Q: The target is a putative phytochrome sensor protein from Cyanophyceae, possibly just one domain: MMTNQELLLEIAQRVQEAVNAETAAVALAEDEGKVVYYAAAVGKFAEAMQGKRSEAATSGLCGTAFQSSCPVLVAKTEGDERVRQDYVQAWGIKTALAIPLYNNHQLLGALMVLNRMDGSLFDSESEKILVDLANEITPMIAQAVQS

The starting binder is a 64-residue minibinder: NKKIEKMIKEIETNLKHLFMKRKEAKRRLKAGKGNKKRIKKFIKWLEKLIRKFLESLIELLKKQ

Predicted complex (target, then binder):
């Protein structure tokens, strides 16, 4: 049965494929953007991430995207405070990218990708691809969360 | 059953959005705007989702 949760997982998979990511997630903004909820995740570490909630102020990449309202490209993660360094070390995160999602000027969440399958870094082309994809899929996510 | 009716309405709303998105993507492809290979892949992905929602709709309608 195709559910809203399965739709979010399909979107996460599409995001993963679009930039050849090792891990991809759809994060939702809860509590007026104070909470990051990892509603759907695919790839490496997906089970450890999916269903988790964290405060946006301390959530690293997605929290930064929520607060800045701009894409967050962390080409090299080591030492970059915009990503949680404990996860950088424990999960071997070398490169990361997040794109905030807005529906009618209202923060909805973010797309997040961690590492590339070929070991290369995310770059401005990766960012452009995901920004374009985000613009296409944001209404679908907005519908899925309004139920 | 009100739960089944709510599920059907959610599926119908998602299908409406997906059909609109497919129509918009087909217009861009015909107009030569943007990357043709990416647009075709996006249309194929939308059609996969439409099929999955239609299958779920049929299944729920059988329960009414």

Where do they meet?

A: The binder's two helices cover the target's N-terminal M1 and M2 and a helical surface where greasy L7, I11 and M140 lie among charged E10, R14 and E136. All structures here are modeled, and every effect on binding is a prediction drawn from them.

Q: The first trial makes binder substitutions E10I, R28L, R38Y and L49I. E10 grazes target N4 and S147, R28 and R38 form salt bridges with target E136 and E125, and L49 meets target L7 and E10. Better, worse or a tie?

A: Far worse, by prediction, with no reliable pose. Removing salt bridges may contribute, but no substitution is isolated.

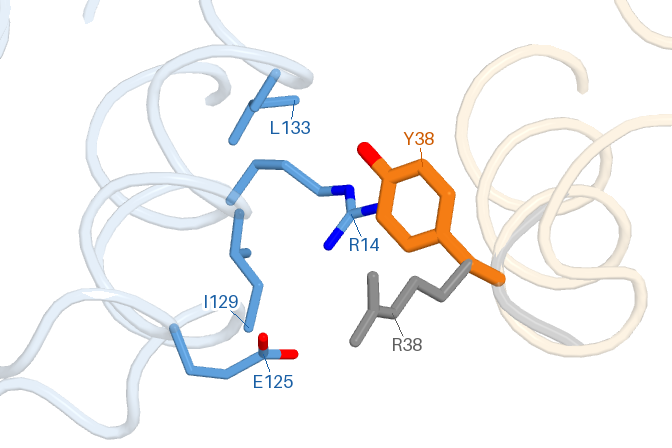
R38Y laid onto the earlier pose near target R14, E125, I129 and L133, with the old side chain gray, the new orange and the target blue. In every panel, a dashed line is a polar contact in that particular model; the text follows the consensus of the predictions, so the two can differ.

Q: Binder E12 has no steady target contact. What would you expect from E12R?

A: Roughly unchanged binding. Arginine finds no partner either, which probably makes the charge reversal harmless.

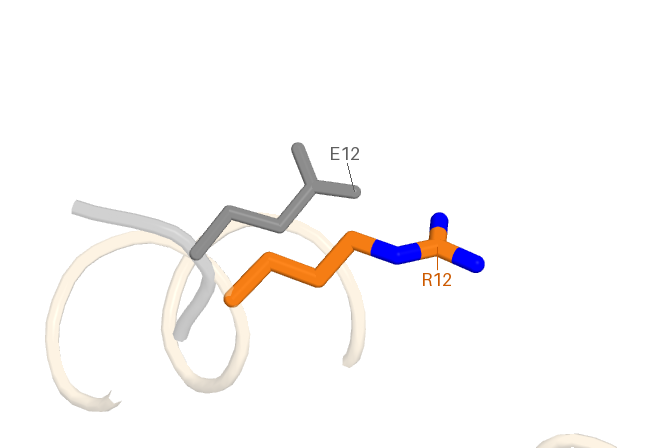
E12R, with no target residue close enough to draw.

Q: Next come E10D, R28W, K48N and K52S. Binder E10 grazes the target, R28 pairs with target E136, and both lysines pair with target E10. Is binding lost?

A: Yes, predicted binding declines sharply, leaving no dependable pose. Losing so much charge pairing together is a plausible cause.

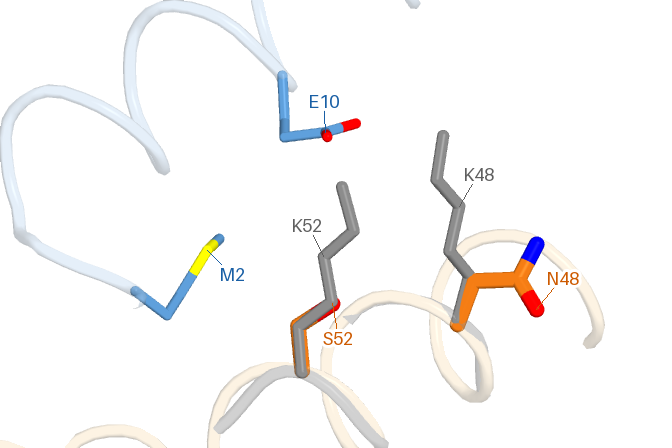
K52S and K48N laid onto the earlier pose near target M2 and E10.

Q: Binder K21 forms a salt bridge with target E136. Is the K21E variant a stronger binder?

A: Yes, it is predicted stronger and becomes the current lead. E21 only brushes target E136 and P139, and binder R28 loses its bridge too. However, binder E10 gains a hydrogen bond to target N4's backbone, and binder L46 reaches target M140. A shifted fit may explain the gain.

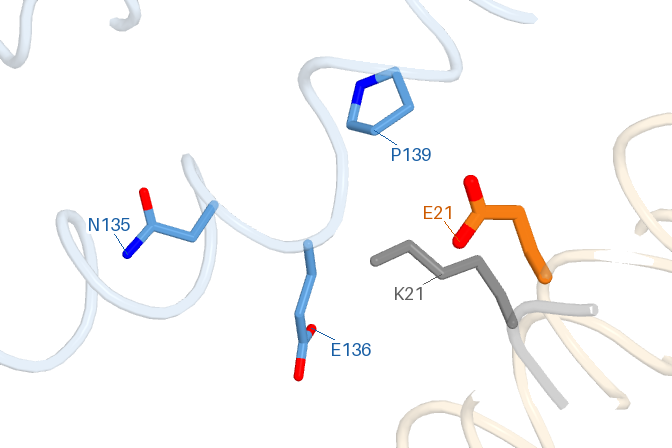
K21E near target N135, E136 and P139.

Q: Binder E10 now holds target N4, F42 lies against target E136, and E59 and L60 sit by target M1. What do E10K, F42Y, E59W and L60M do to affinity?

A: They greatly lower predicted affinity. Y42, W59 and M60 keep those neighbors, but K10 trades N4 for target S147, and binder L46 leaves target M140. Either loss could matter.

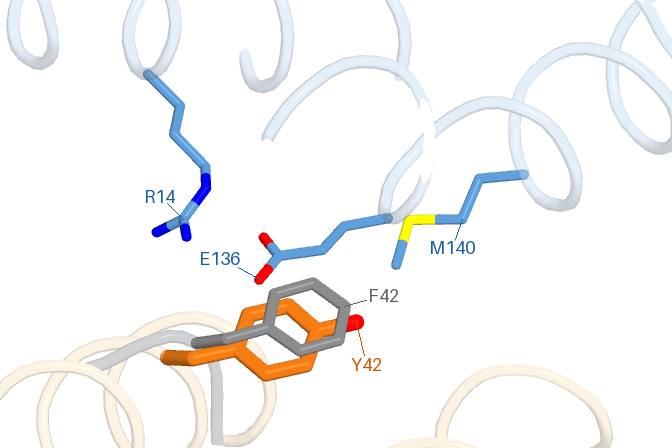
F42Y near target R14, E136 and M140.

Q: Consider E10Q, I11V, R38K and F53Y. In the current lead, these positions respectively hold target N4, graze M2, engage D132 and E136, and cover M2 and L7. Better, worse or tied?

A: Far worse in the prediction, without a trustworthy pose. The cause is unclear, though Y53 would bring a polar hydroxyl to a greasy patch.

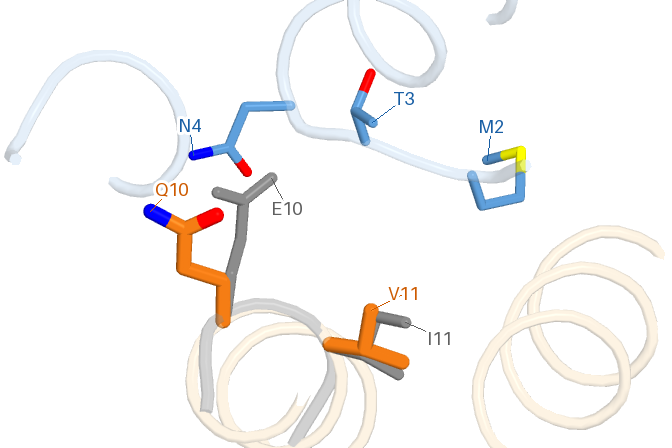
E10Q and I11V laid onto the earlier pose near target M2, T3 and N4.

Q: Binder W45 rests against target I11, R14, I137 and M140, while K48 pairs with target E10. What would you expect from W45F with K48M?

A: Stronger binding, probably, and this becomes the current lead. F45 contacts target E10, I11, R14 and M140, and M48 lies against target E10. Binder L18 and L49 gain target M140 and L7 respectively, though binder F53 loses L7. The smaller ring may seat better, but the credit is shared.

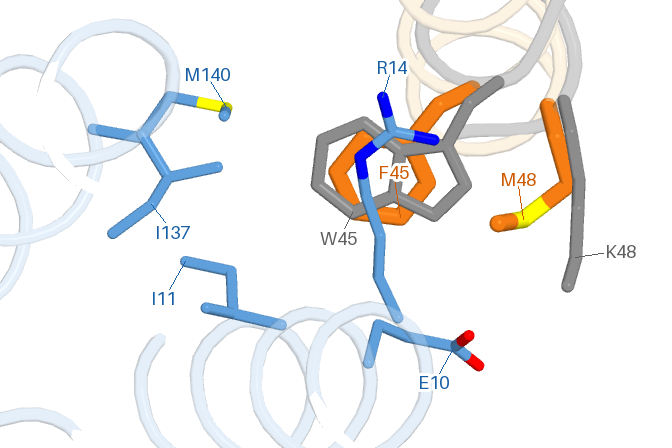
W45F and K48M near target E10, I11, R14, I137 and M140.

Q: Binder F45 fills that patch, and S56 hydrogen-bonds to target M2's backbone. Is binding lost with F45Q and S56N?

A: Yes, predicted binding falls steeply and the pose becomes uncertain. Polar glutamine likely suits the patch poorly, though N56 may contribute.

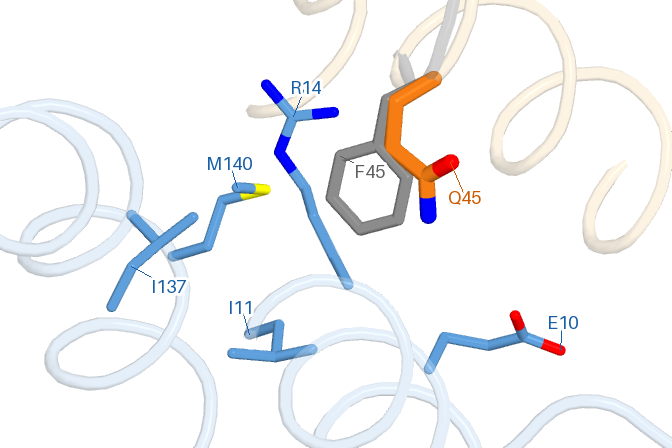
F45Q laid onto the earlier pose near target E10, I11, R14, I137 and M140.

Q: Binder K41 skims target R14, and M48 touches target E10. Do K41D and M48R make a stronger binder?

A: No, it is predicted to bind about as well. D41 remains marginal, and R48 forms a salt bridge with target E10. Position 48 seems to accept either packing or charge pairing.

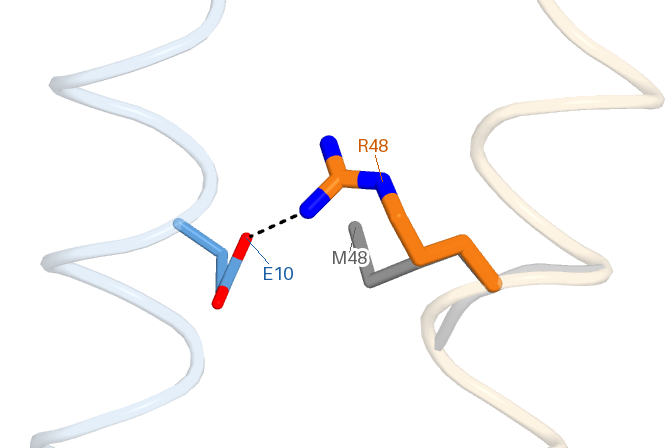
M48R beside target E10.

Q: Binder S56 touches target M1 and bonds to M2's backbone. What does S56T do to affinity?

A: It lowers predicted affinity. Threonine keeps both contacts, while binder M7 replaces L60 against target M1. The added methyl may nudge the target's terminus.

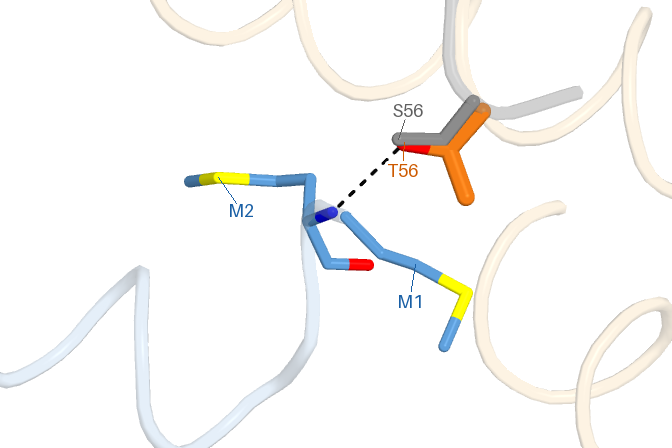
S56T beside target M1 and M2.

Q: Binder K41 skims target R14, and F42 contacts target E136 and M140. How would you tag K41G with F42W?

A: Worse, as modeled. W42 adds target R14 and I137, but binder R38 loses its packing against target D132. The bulkier ring may disturb its neighbors, or glycine may loosen the helix.

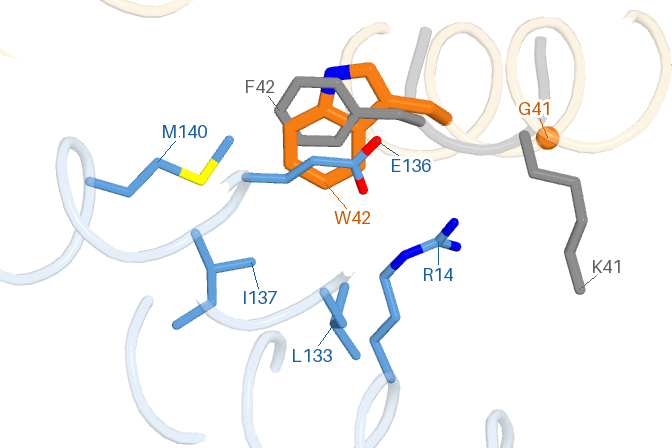
F42W and K41G near target R14, L133, E136, I137 and M140.

Q: What would you expect from F42L alone, replacing the ring against target E136 and M140?

A: Weaker binding, likely. Leucine keeps E136 but loses M140, suggesting it lacks the reach.

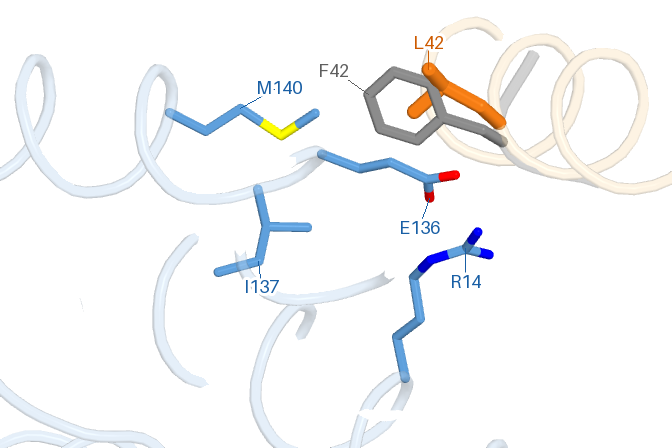
F42L near target R14, E136, I137 and M140.

Q: Binder T13 grazes target Q143, F42 and F45 share target M140, and M48 touches target E10. Is binding lost with T13Q, F42L, F45M and M48Y?

A: Yes, heavily by prediction, with no credible pose. F42L is already unfavorable, and removing the second ring may compound it.

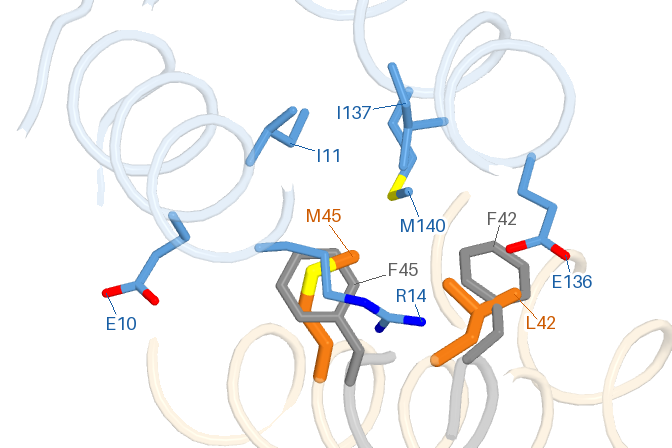
F45M and F42L near target E10, I11, R14, E136, I137 and M140.

Q: Binder L18 touches target M140, and K41 skims target R14. Is the L18H, K41W variant stronger?

A: No, it is predicted far weaker and has no settled pose. Histidine may be too polar beside M140, or tryptophan too bulky near R14.

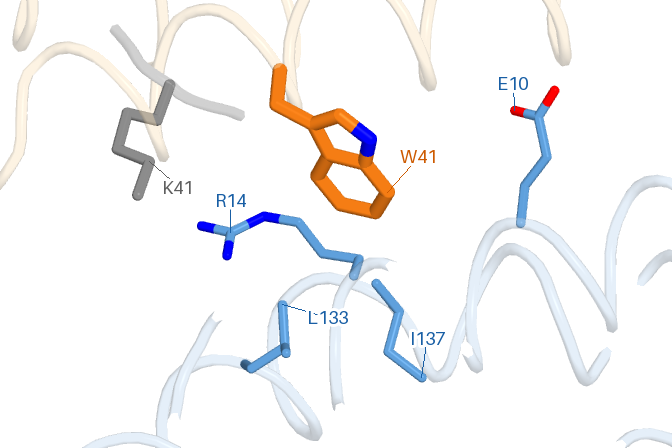
K41W near target E10, R14, L133 and I137.

Q: What do R38P, K41N, F45I and K52E do to affinity? Binder R38 and K52 pair with target E136 and E10, K41 skims target R14, and F45 covers target I11 and M140.

A: They sharply lower predicted affinity, and the pose is unresolved. Proline can disrupt a helix and E52 could repel target E10, but neither is isolated.

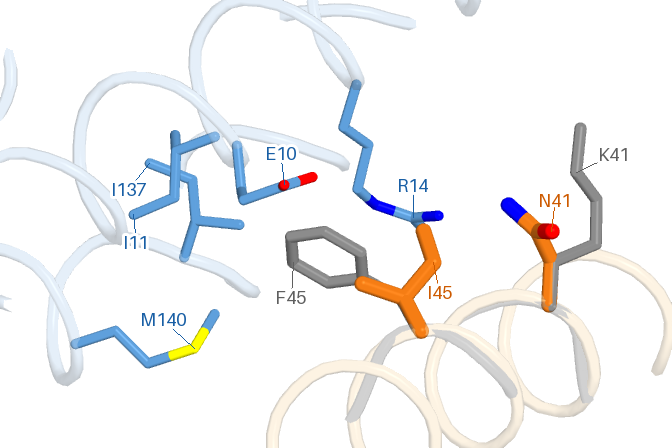
F45I and K41N laid onto the earlier pose near target E10, I11, R14, I137 and M140.

Q: Binder H17 touches target P139, M140 and Q143, K36 has no steady partner, R38 pairs with target E136, and K41 skims target R14. Are H17M, K36R, R38K and K41S together better, worse or tied?

A: Better, by prediction, giving a new current lead. M17 contacts target M140 and Q143, K38 pairs with target D132, and binder E21 settles against target P139. R36 and S41 make little or no contact. Greasier packing and the relocated bridge may both help.

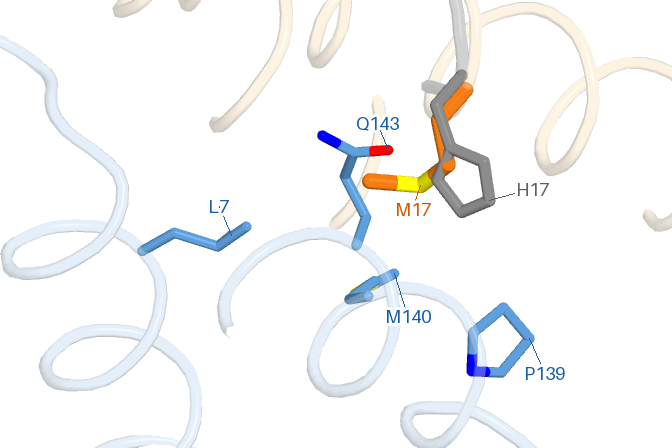
H17M near target L7, P139, M140 and Q143.

Q: Binder T13 grazes target Q143, and S56 holds target M1 and M2. What would you expect from T13A with S56T?

A: Roughly unchanged binding. T56 keeps its contacts, and binder M7 again replaces L60 at target M1. Binder K38 loses its bridge while M17 gains target P139. The contacts don't settle why threonine is tolerated this time.

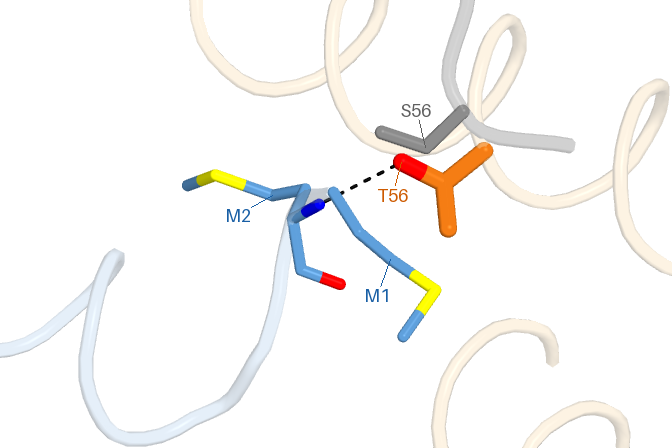
S56T beside target M1 and M2.

Q: Binder F53 covers target M2 and L7. Is binding lost with F53M?

A: Yes, predicted binding drops greatly. Methionine keeps only M2, and binder E10 loses its hydrogen bond to target N4. An earlier lead tolerates losing the L7 contact, so the rigid ring's shape may matter more.

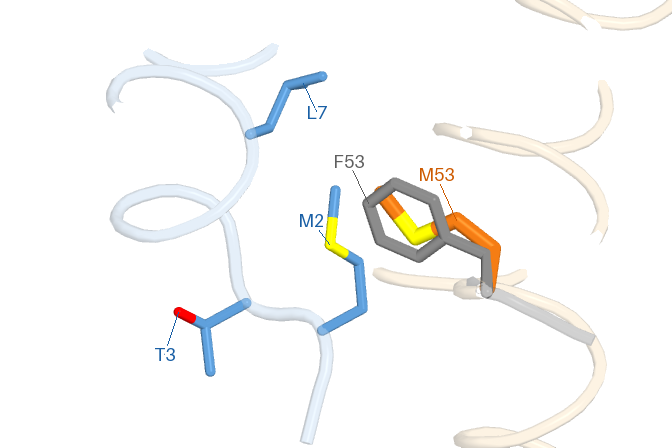
F53M near target M2, T3 and L7.

Q: Binder T13 only grazes target Q143. Does T13A alone make a stronger binder?

A: No, it is predicted to bind about as well. Alanine grazes Q143 too, so the position probably contributes little.

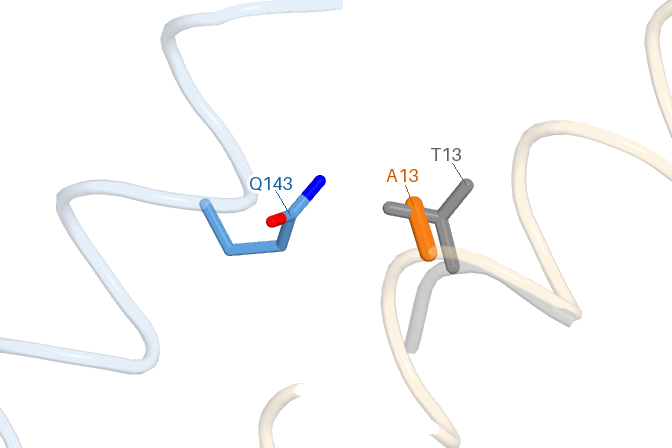
T13A beside target Q143.

Q: Which design is best overall?

A: The one carrying H17M, K21E, K36R, R38K, K41S, W45F and K48M, predicted to bind far better than the start, with a confident interface: NKKIEKMIKEIETNLKMLFMERKEAKRRLKAGKGNRKKIKSFIKFLEMLIRKFLESLIELLKKQ

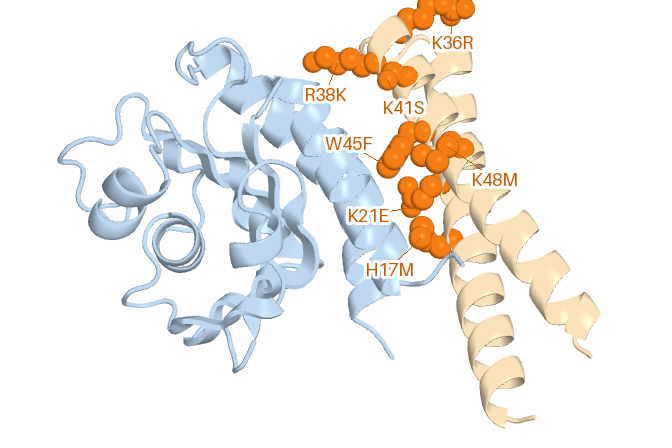
The final complex, with the target pale blue, the binder pale orange and side chains that differ from the start as orange spheres.

Q: What does this target want from a binder?

A: The predictions favor phenylalanines along the binder's second helix: F42 against target E136 and M140, F45 over I11 and R14, and F53 over M2 and L7. Single substitutions support 42 and 53, while the evidence for 45 comes from combinations. Binder M17, L46, L49 and L60 extend the greasy surface.

Around it, the favored design hydrogen-bonds binder E10 and N14 to target N4 and binder S56 to target M2, and pairs binder K38 and K52 with target D132 and E10. Glutamate is preferred to lysine at binder 21, while 12, 13 and 48 allow some variety. The predictions discourage replacing those rings with aliphatic or polar side chains, enlarging 42 or 56, and removing several salt bridges along with neighboring contacts.